# Editing a nanobody against a MarR family regulator

The target was a MarR family transcriptional regulator from Eubacteriales.

Target sequence: MKNIGKMIHVIDVKLKRKIDRLADEYNLTLIQFIAMEHIFIASKKGDVFQRDLEAALDVRRSTISNVLGILENKGYIRRESVVCDARLKKLVLTSAGESTFIEFEQRLAQDEAQDFQVFTDDEMETLLRLLKRLSETIK

Starting nanobody, numbered sequentially: EVQLVESGGGLVQAGGSLRLSCAASGSISRIYMAGWYRQAPGKQRVVVASIYGDGDTMYSNSVKGRFTISRDNAKNTVYLQMNSLKPEDTAVYYCWLLLRDADEYWGQGTQVTVSS

Modelled complex:
Amino acid sequence: MKNIGKMIHVIDVKLKRKIDRLADEYNLTLIQFIAMEHIFIASKKGDVFQRDLEAALDVRRSTISNVLGILENKGYIRRESVVCDARLKKLVLTSAGESTFIEFEQRLAQDEAQDFQVFTDDEMETLLRLLKRLSETIK
Amino acid sequence: EVQLVESGGGLVQAGGSLRLSCAASGSISRIYMAGWYRQAPGKQRVVVASIYGDGDTMYSNSVKGRFTISRDNAKNTVYLQMNSLKPEDTAVYYCWLLLRDADEYWGQGTQVTVSS
């Protein structure tokens, strides 16, 4: 009997390698891209702060500070003061950062569509449903 | 061969609304992802909105709350409802489709002009 958890891990490793290679074409590391993604998604729900990324990415403050510094130097993010405390800085994607992230997402979608051609439409629908159910069950 | 036909553009006064349509001609596989882009004079083409096969949407901050992307799978058509239009929304709007078979298509573009 095959270990499904090990199979998922192997697939995740392969997908992460693909993402890392694509990120390199933009002079970004995987963690830099993931940070941009989190800022993009979380900003829809409210202001995003460095501590939110520390928690979401489960990394040390020094690591995320370096990542954010690089992204800021590349012009992909900026820091903005909040009204109630000028020392508190929220993170926002610049127009260049947003464009880069969305272009990156489109290229990932193209690669994903190509990889999943091995499934029929019905198989794909079933796979998505099963993965969603599993994701919601595991705590 | 698949062609995308955009419609619904035109001239509108600020504050007005337009609904863009993008219909795929021919026999196509299911839509994996779709989007709308725009290009203002002298500027680069930029994303406006996108929609995934499962219905999840993404919007640029410049249009969030004003524009709505949607799709009708039975008609192989993607829509962009544009409300509260501003002069800065003036651009050529392009639709983009990524199909389940990994084929990618772009529309020819439709002009939207918002007068002040």

All structures and binding effects here were a model's predictions, presumably reasonable guesses but never measured.

## Tyrosine 32 to leucine, tyrosine 52 to phenylalanine

In the starting template, Tyr32 of CDR1 hydrogen-bonded to target Glu112, and Tyr52 of CDR2 to target Glu105. The edits were computed to be unfavorable. The candidate had no reliable pose, perhaps because both hydroxyl donors were gone.

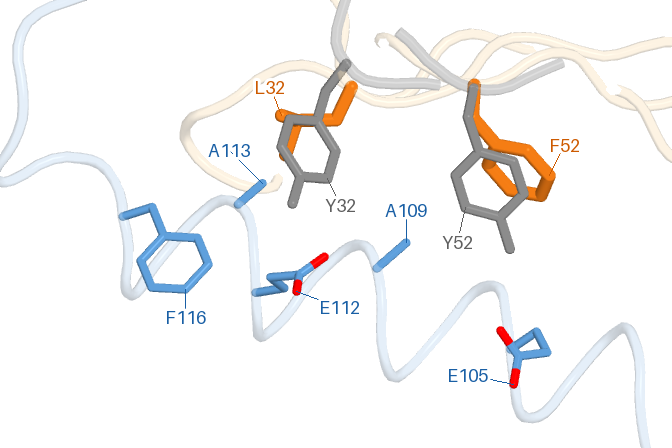
The Leu32 and Phe52 edits overlaid near target Glu105 and Glu112, with old side chains gray, new ones orange and target residues blue. These views use one predicted model apiece and draw its polar contacts as dashes; a bond that most other predictions lack is treated as absent in the text.

## Glycine 53 to serine, methionine 58 to valine, leucine 99 to alanine

In CDR2, Gly53 had no steady contact and Met58 lay against target Phe40; Leu99 of CDR3 grazed target Ala113. This candidate was a poorer predicted binder. Its placement was uncertain, leaving the cause unclear.

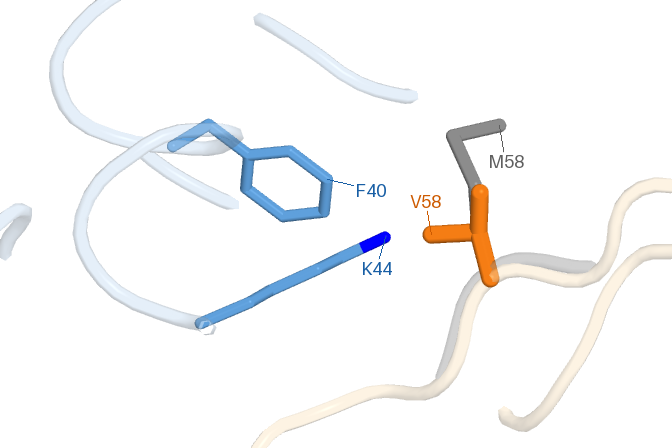
The Val58 edit overlaid near target Phe40 and Lys44.

## Tyrosine 52 to leucine, methionine 58 to valine, leucine 98 to isoleucine, glutamate 104 to glutamine

Tyr52 bonded to target Glu105 and Met58 touched target Phe40. In CDR3, Leu98 rested on target Ala109 and Gln110, and Glu104 hydrogen-bonded to that glutamine. Together the edits were predicted to stabilize the complex greatly, and this candidate became the template.

Leu52 now met target Ile41 and Phe101, while Val58 covered target Phe40 and Ile41. Ile98 lay against target Gln106 and Gln110, and Gln104 also touched the latter. Fuller burial of the hydrophobic patch plausibly outweighed the lost hydrogen bonds, though no single edit could be credited.

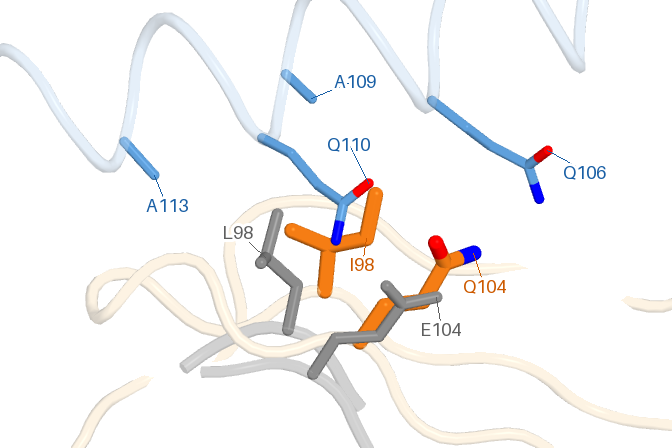
The Ile98 and Gln104 edits near target Gln106 and Gln110.

## Arginine 30 to tyrosine, tyrosine 32 to arginine, serine 50 to valine, aspartate 101 to asparagine

Arg30 of CDR1 paired with target Glu125, Tyr32 bonded to target Glu112, Ser50 brushed target Ile102, and Asp101 made a backbone hydrogen bond with target Gln117. The set was predicted to be very damaging. No dependable pose emerged; losing a salt bridge and Tyr32's ring may have contributed.

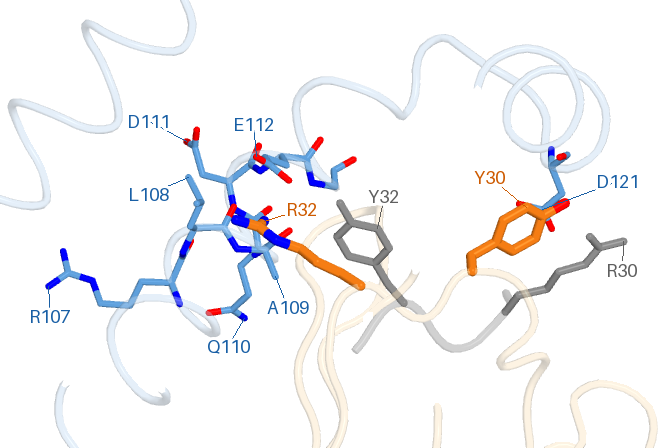
The Tyr30 and Arg32 edits overlaid near target Glu112 and Asp121.

## Valine 58 to leucine, isoleucine 98 to leucine, aspartate 101 to asparagine, alanine 102 to glycine

Val58 covered target Phe40 and Ile41, Ile98 met target Gln106 and Gln110, Asp101 bonded to target Gln117, and Ala102 sat against target Ala113 and Gln114. These edits were expected to hurt badly. Docking became uncertain, possibly because glycine removed a methyl contact and loosened CDR3.

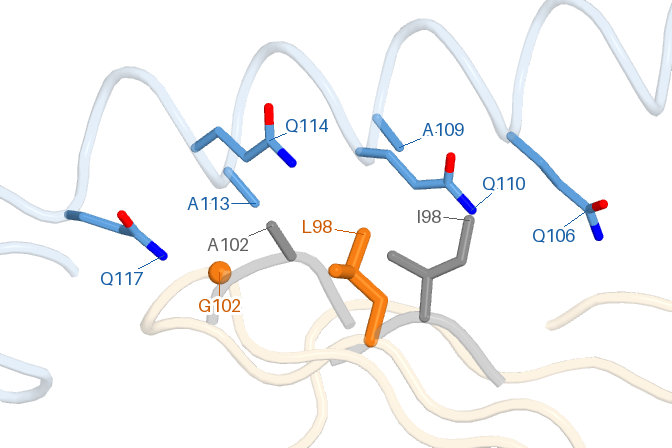
The Leu98 and Gly102 edits near target Gln110 and Ala113.

## Methionine 33 to histidine, valine 58 to methionine, aspartate 101 to threonine, glutamine 104 to serine

Met33 spanned target Glu105, Gln106 and Ala109. Val58 occupied the hydrophobic patch, Asp101 bonded to target Gln117, and Gln104 touched target Gln110. The combination was computed to be strongly unfavorable. In a shifted pose, His33 kept only target Ala109, while Met58 and Thr101 barely reached their partners. Ser104's hydrogen bond to target Gln110 apparently could not compensate.

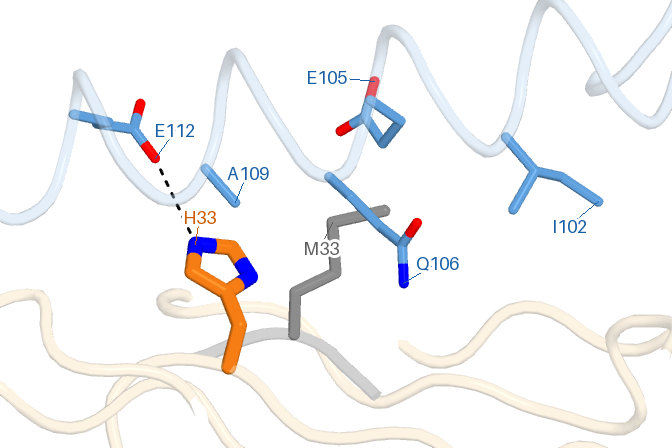
The His33 edit near target Glu105, Gln106 and Ala109.

## Tyrosine 59 to aspartate, arginine 100 to glycine, alanine 102 to leucine

Tyr59 skimmed target Phe40, Arg100 leaned on target Met124, and Ala102 fitted against target Ala113 and Gln114. A much poorer predicted binder resulted, with no trustworthy pose. Leucine may have crowded the helix, while the other edits made the binder more negative against an acidic surface.

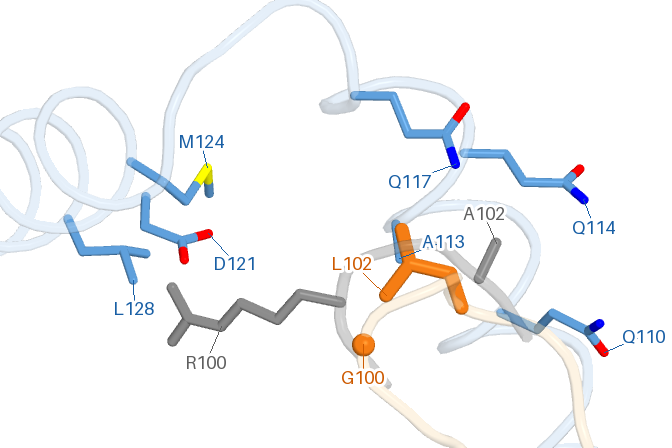
The Gly100 and Leu102 edits near target Ala113 and Met124.

## Arginine 30 to lysine, aspartate 101 to asparagine

Arg30 touched target Asp121 and paired with target Glu125; Asp101 made its backbone bond with target Gln117. The pair was predicted to be advantageous and entered the template. Lys30 only grazed target Asp121, Asn101 kept its bond, and framework Val47 gained target Ser99. These contacts hardly explained the gain, though removing a negative charge near target carboxylates may have helped.

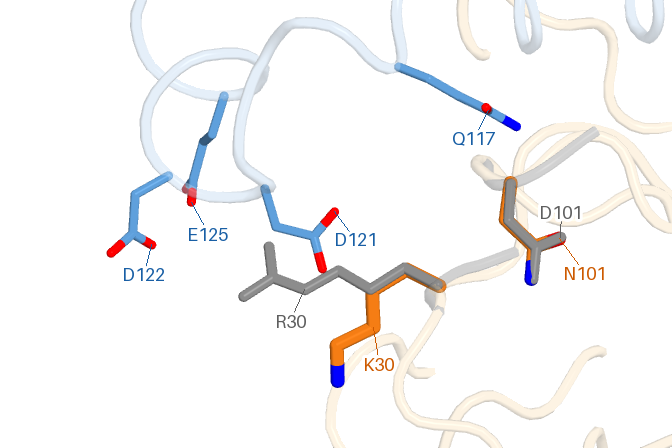
The Lys30 and Asn101 edits near target Gln117, Asp121 and Glu125.

## Lysine 30 to histidine, aspartate 56 to valine, arginine 100 to isoleucine

Lys30 brushed target Asp121, Asp56 of CDR2 formed a salt bridge with target Lys44, and Arg100 skimmed target Ala113 and Gln117. The edits were predicted to destabilize the complex severely. The pose was unresolved, plausibly because three complementary charges disappeared.

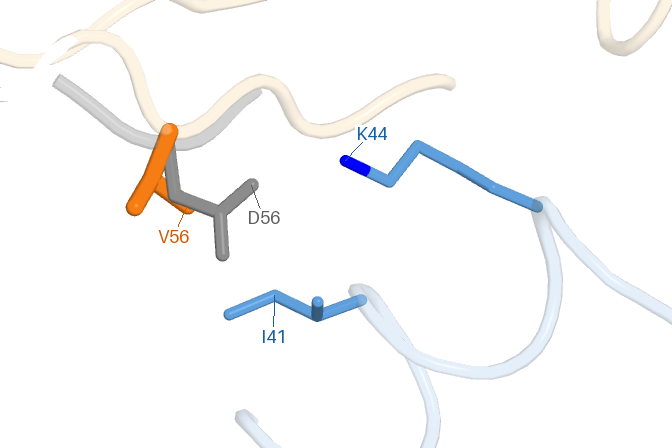
The Val56 edit overlaid near target Ile41 and Lys44.

## Tyrosine 32 to phenylalanine, valine 58 to isoleucine, tyrosine 59 to valine

Tyr32 bonded to target Glu112, Val58 covered target Phe40 and Ile41, and Tyr59 lay along target Lys44. This candidate was a far poorer predicted binder and lacked a reliable pose. The missing hydroxyl or reshaped CDR2 packing could have been responsible.

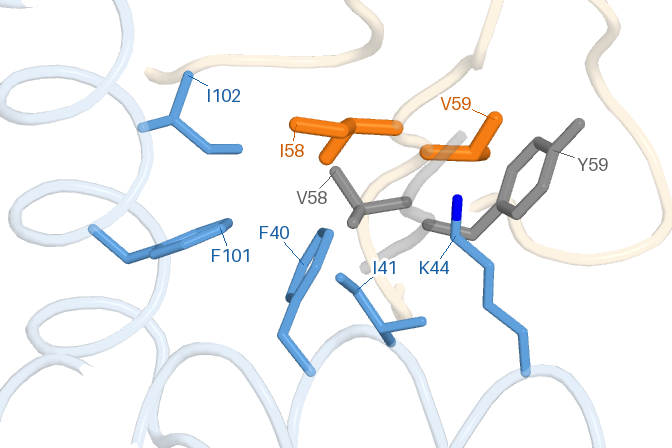
The Ile58 and Val59 edits near target Phe40, Ile41 and Lys44.

## Tyrosine 32 to phenylalanine, aspartate 56 to phenylalanine

Tyr32 and Asp56 made polar links to target Glu112 and Lys44, respectively. Replacing both was expected to hurt considerably. No convincing placement remained, presumably because phenylalanine could supply neither the hydrogen bond nor the salt bridge.

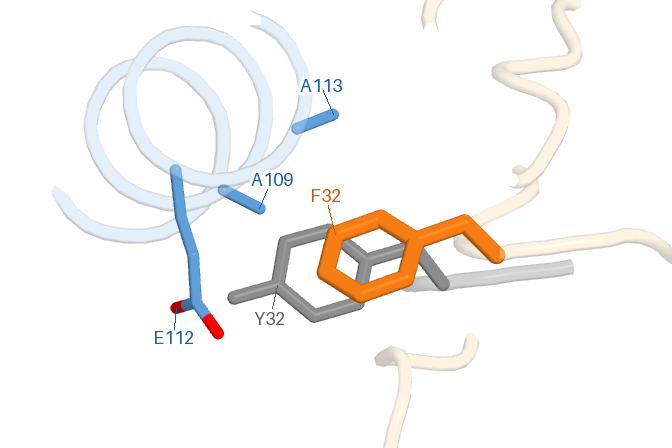
The Phe32 edit near target Ala109, Glu112 and Ala113.

## Leucine 52 to asparagine, aspartate 56 to tyrosine, valine 58 to leucine

Leu52 and Val58 shared target Phe40, Ile41 and Phe101, beside Asp56's bridge to target Lys44. The change was computed to be highly unfavorable. Asn52 found no steady partner, Tyr56 merely brushed target Ile41, and Leu58 kept only target Phe40. Both hydrophobic burial and charge pairing seemed to suffer.

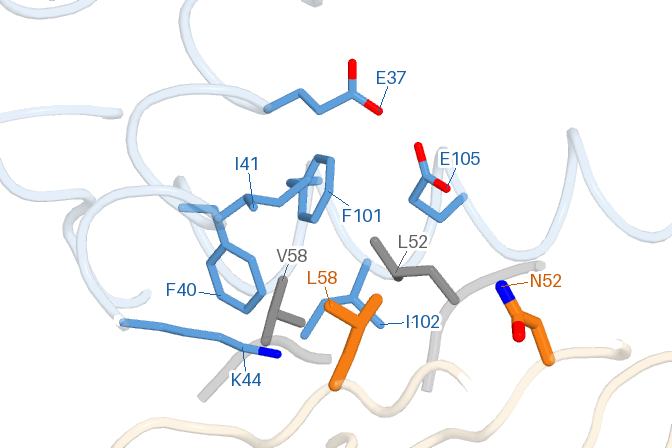
The Asn52 and Leu58 edits near target Phe40, Ile41 and Phe101.

## Leucine 52 to methionine, threonine 57 to proline, valine 58 to isoleucine, leucine 99 to glycine

Leu52 and Val58 filled the patch, Thr57 bonded to target Lys44 through backbone and side chain, and Leu99 grazed target Ala113. These edits were predicted to be very damaging. Met52 moved to target Ala109, Ile58 lost target Ile41, Pro57 kept only the backbone bond, and Asp56's bridge vanished. CDR2 had probably lost its fit.

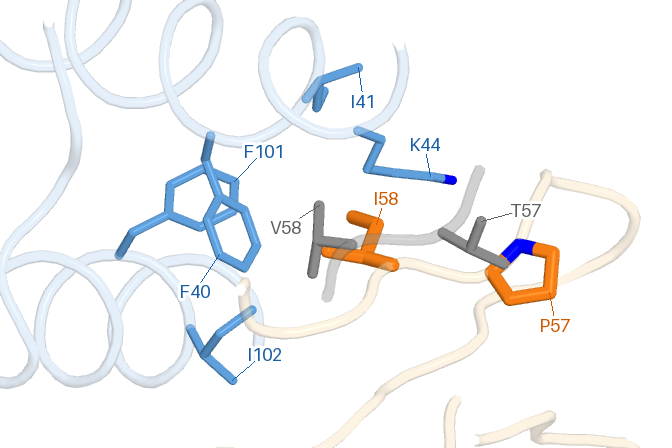
The Pro57 and Ile58 edits near target Phe40, Ile41 and Lys44.

## Threonine 57 to tyrosine, isoleucine 98 to tryptophan

Thr57 held target Lys44, and Ile98 rested on target Gln106 and Gln110. The two aromatics were predicted to destabilize the complex markedly. The model could not place this candidate, perhaps because the rings were too bulky.

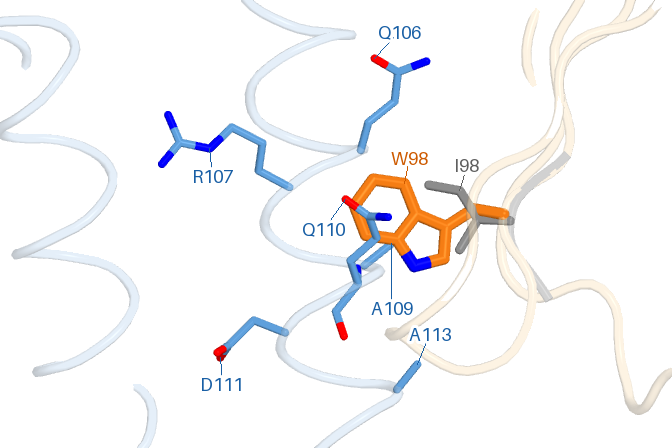
The Trp98 edit overlaid near target Gln106 and Gln110.

## Glycine 53 to serine, leucine 99 to alanine, aspartate 103 to alanine

Gly53 and Asp103 had no steady contacts, and Leu99 barely reached target Ala113. The trio was computed to be favorable and was carried into the template. Ser53 brushed target Ala109 and Glu112, Tyr32 gained packing on that glutamate, and the alanines added no contacts. Shedding another negative charge may have helped. Ser53 and Ala99 had also appeared in the second candidate, so their effect probably depended on context.

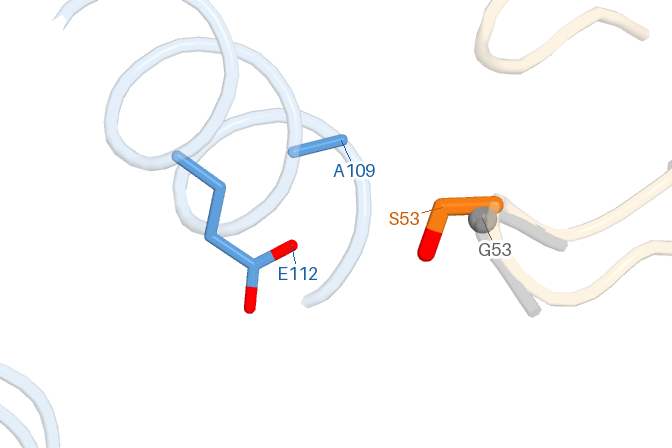
The Ser53 edit near target Ala109 and Glu112.

## Tyrosine 32 to histidine, leucine 52 to tyrosine, tryptophan 96 to threonine, asparagine 101 to glutamine

Tyr32 bonded to target Glu112, Leu52 touched target Phe101, Trp96 lay on target Gln106, and Asn101 bonded to target Gln117. The set was expected to hurt greatly. With four contacts disturbed and no credible pose, blame could not be assigned.

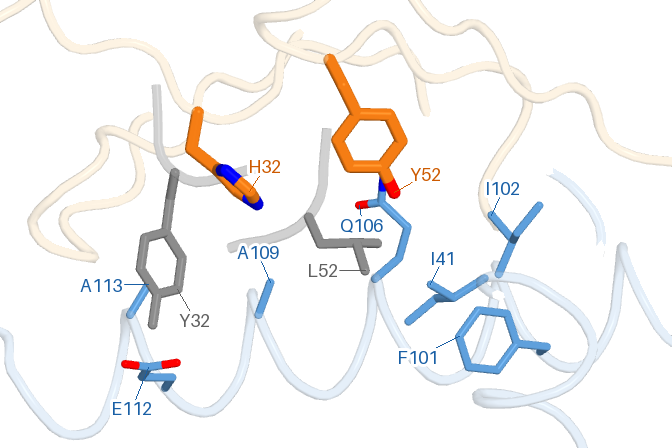
The His32 and Tyr52 edits near target Phe101 and Glu112.

## Arginine 100 to histidine, alanine 102 to glycine

Arg100 paired with target Glu125, and Ala102 nestled against target Ala113 and Gln114. This candidate was a much poorer predicted binder. His100 reached target Asp121 and Met124 but made no salt bridge, while Gly102 retained only a backbone bond to target Gln110. Charge and methyl packing likely both mattered.

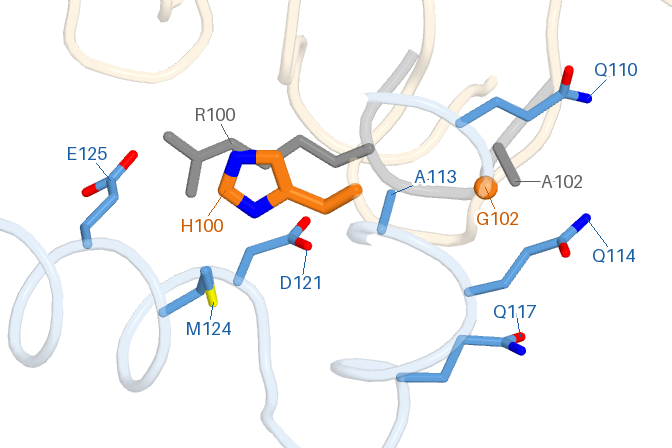
The His100 and Gly102 edits near target Ala113, Asp121 and Glu125.

## Lysine 30 to arginine, leucine 52 to arginine, serine 53 to glycine, valine 58 to isoleucine

Lys30 paired with target Asp121, Ser53 brushed target Ala109 and Glu112, and Leu52 and Val58 covered the patch. The edits were computed to be strongly unfavorable. Arg52 bridged to target Glu105 and Glu112 but left target Phe101, Ile58 traded target Ile41 for Ile102, and Arg30 made no salt bridge. The new ion pairs apparently did not repay these losses.

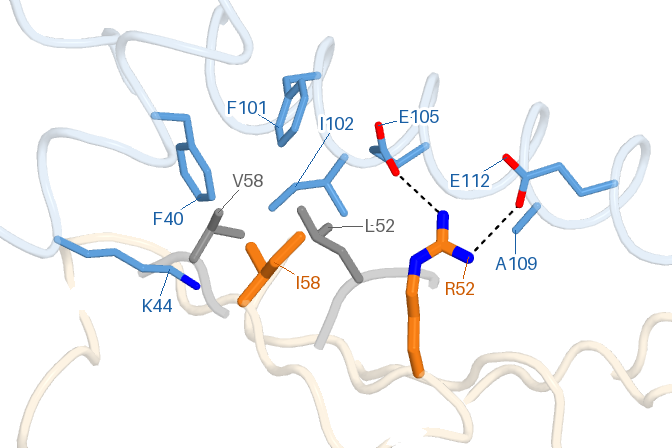
The Arg52 and Ile58 edits near target Phe40, Glu105 and Glu112.

## What the predictions favored

The best design was the fifteenth candidate, a far better predicted binder than the start. It carried Lys30, Leu52, Ser53, Val58, Ile98, Ala99, Asn101, Ala103 and Gln104.

Final sequence: EVQLVESGGGLVQAGGSLRLSCAASGSISKIYMAGWYRQAPGKQRVVVASILSDGDTVYSNSVKGRFTISRDNAKNTVYLQMNSLKPEDTAVYYCWLIARNAAQYWGQGTQVTVSS

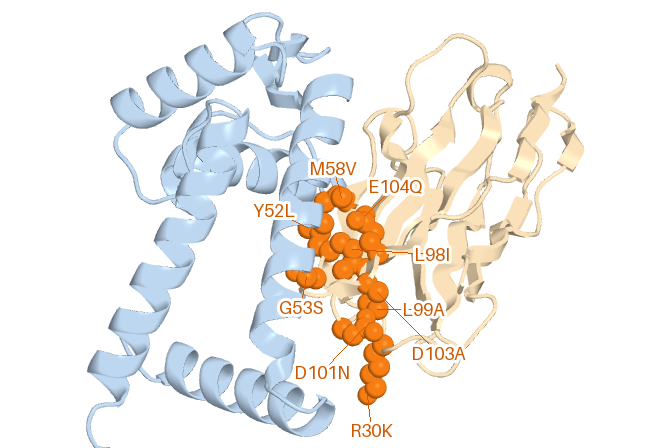
The final complex, with the target pale blue, the binder pale orange and changed side chains as orange spheres.

Edits always came in groups, so individual preferences remained inferences. The predictions favored compact aliphatic side chains, Leu52 and Val58, on target Phe40, Ile41 and Phe101, with Asp56 and Thr57 securing target Lys44. Along the target helix from Glu105 to Gln117, they favored Tyr32's hydroxyl and ring, packing by Met33, Trp96 and Ile98, and a small methyl group at Ala102. Lys30 and Arg100 supplied positive charge for target Asp121 and Glu125, while neutral residues suited binder positions 101, 103 and 104.

In the binder, the predictions argued against replacing Tyr32, enlarging Val58, putting polar residues at 52 or bulk at 98, using glycine or leucine at 102, and neutralizing Asp56 or Arg100.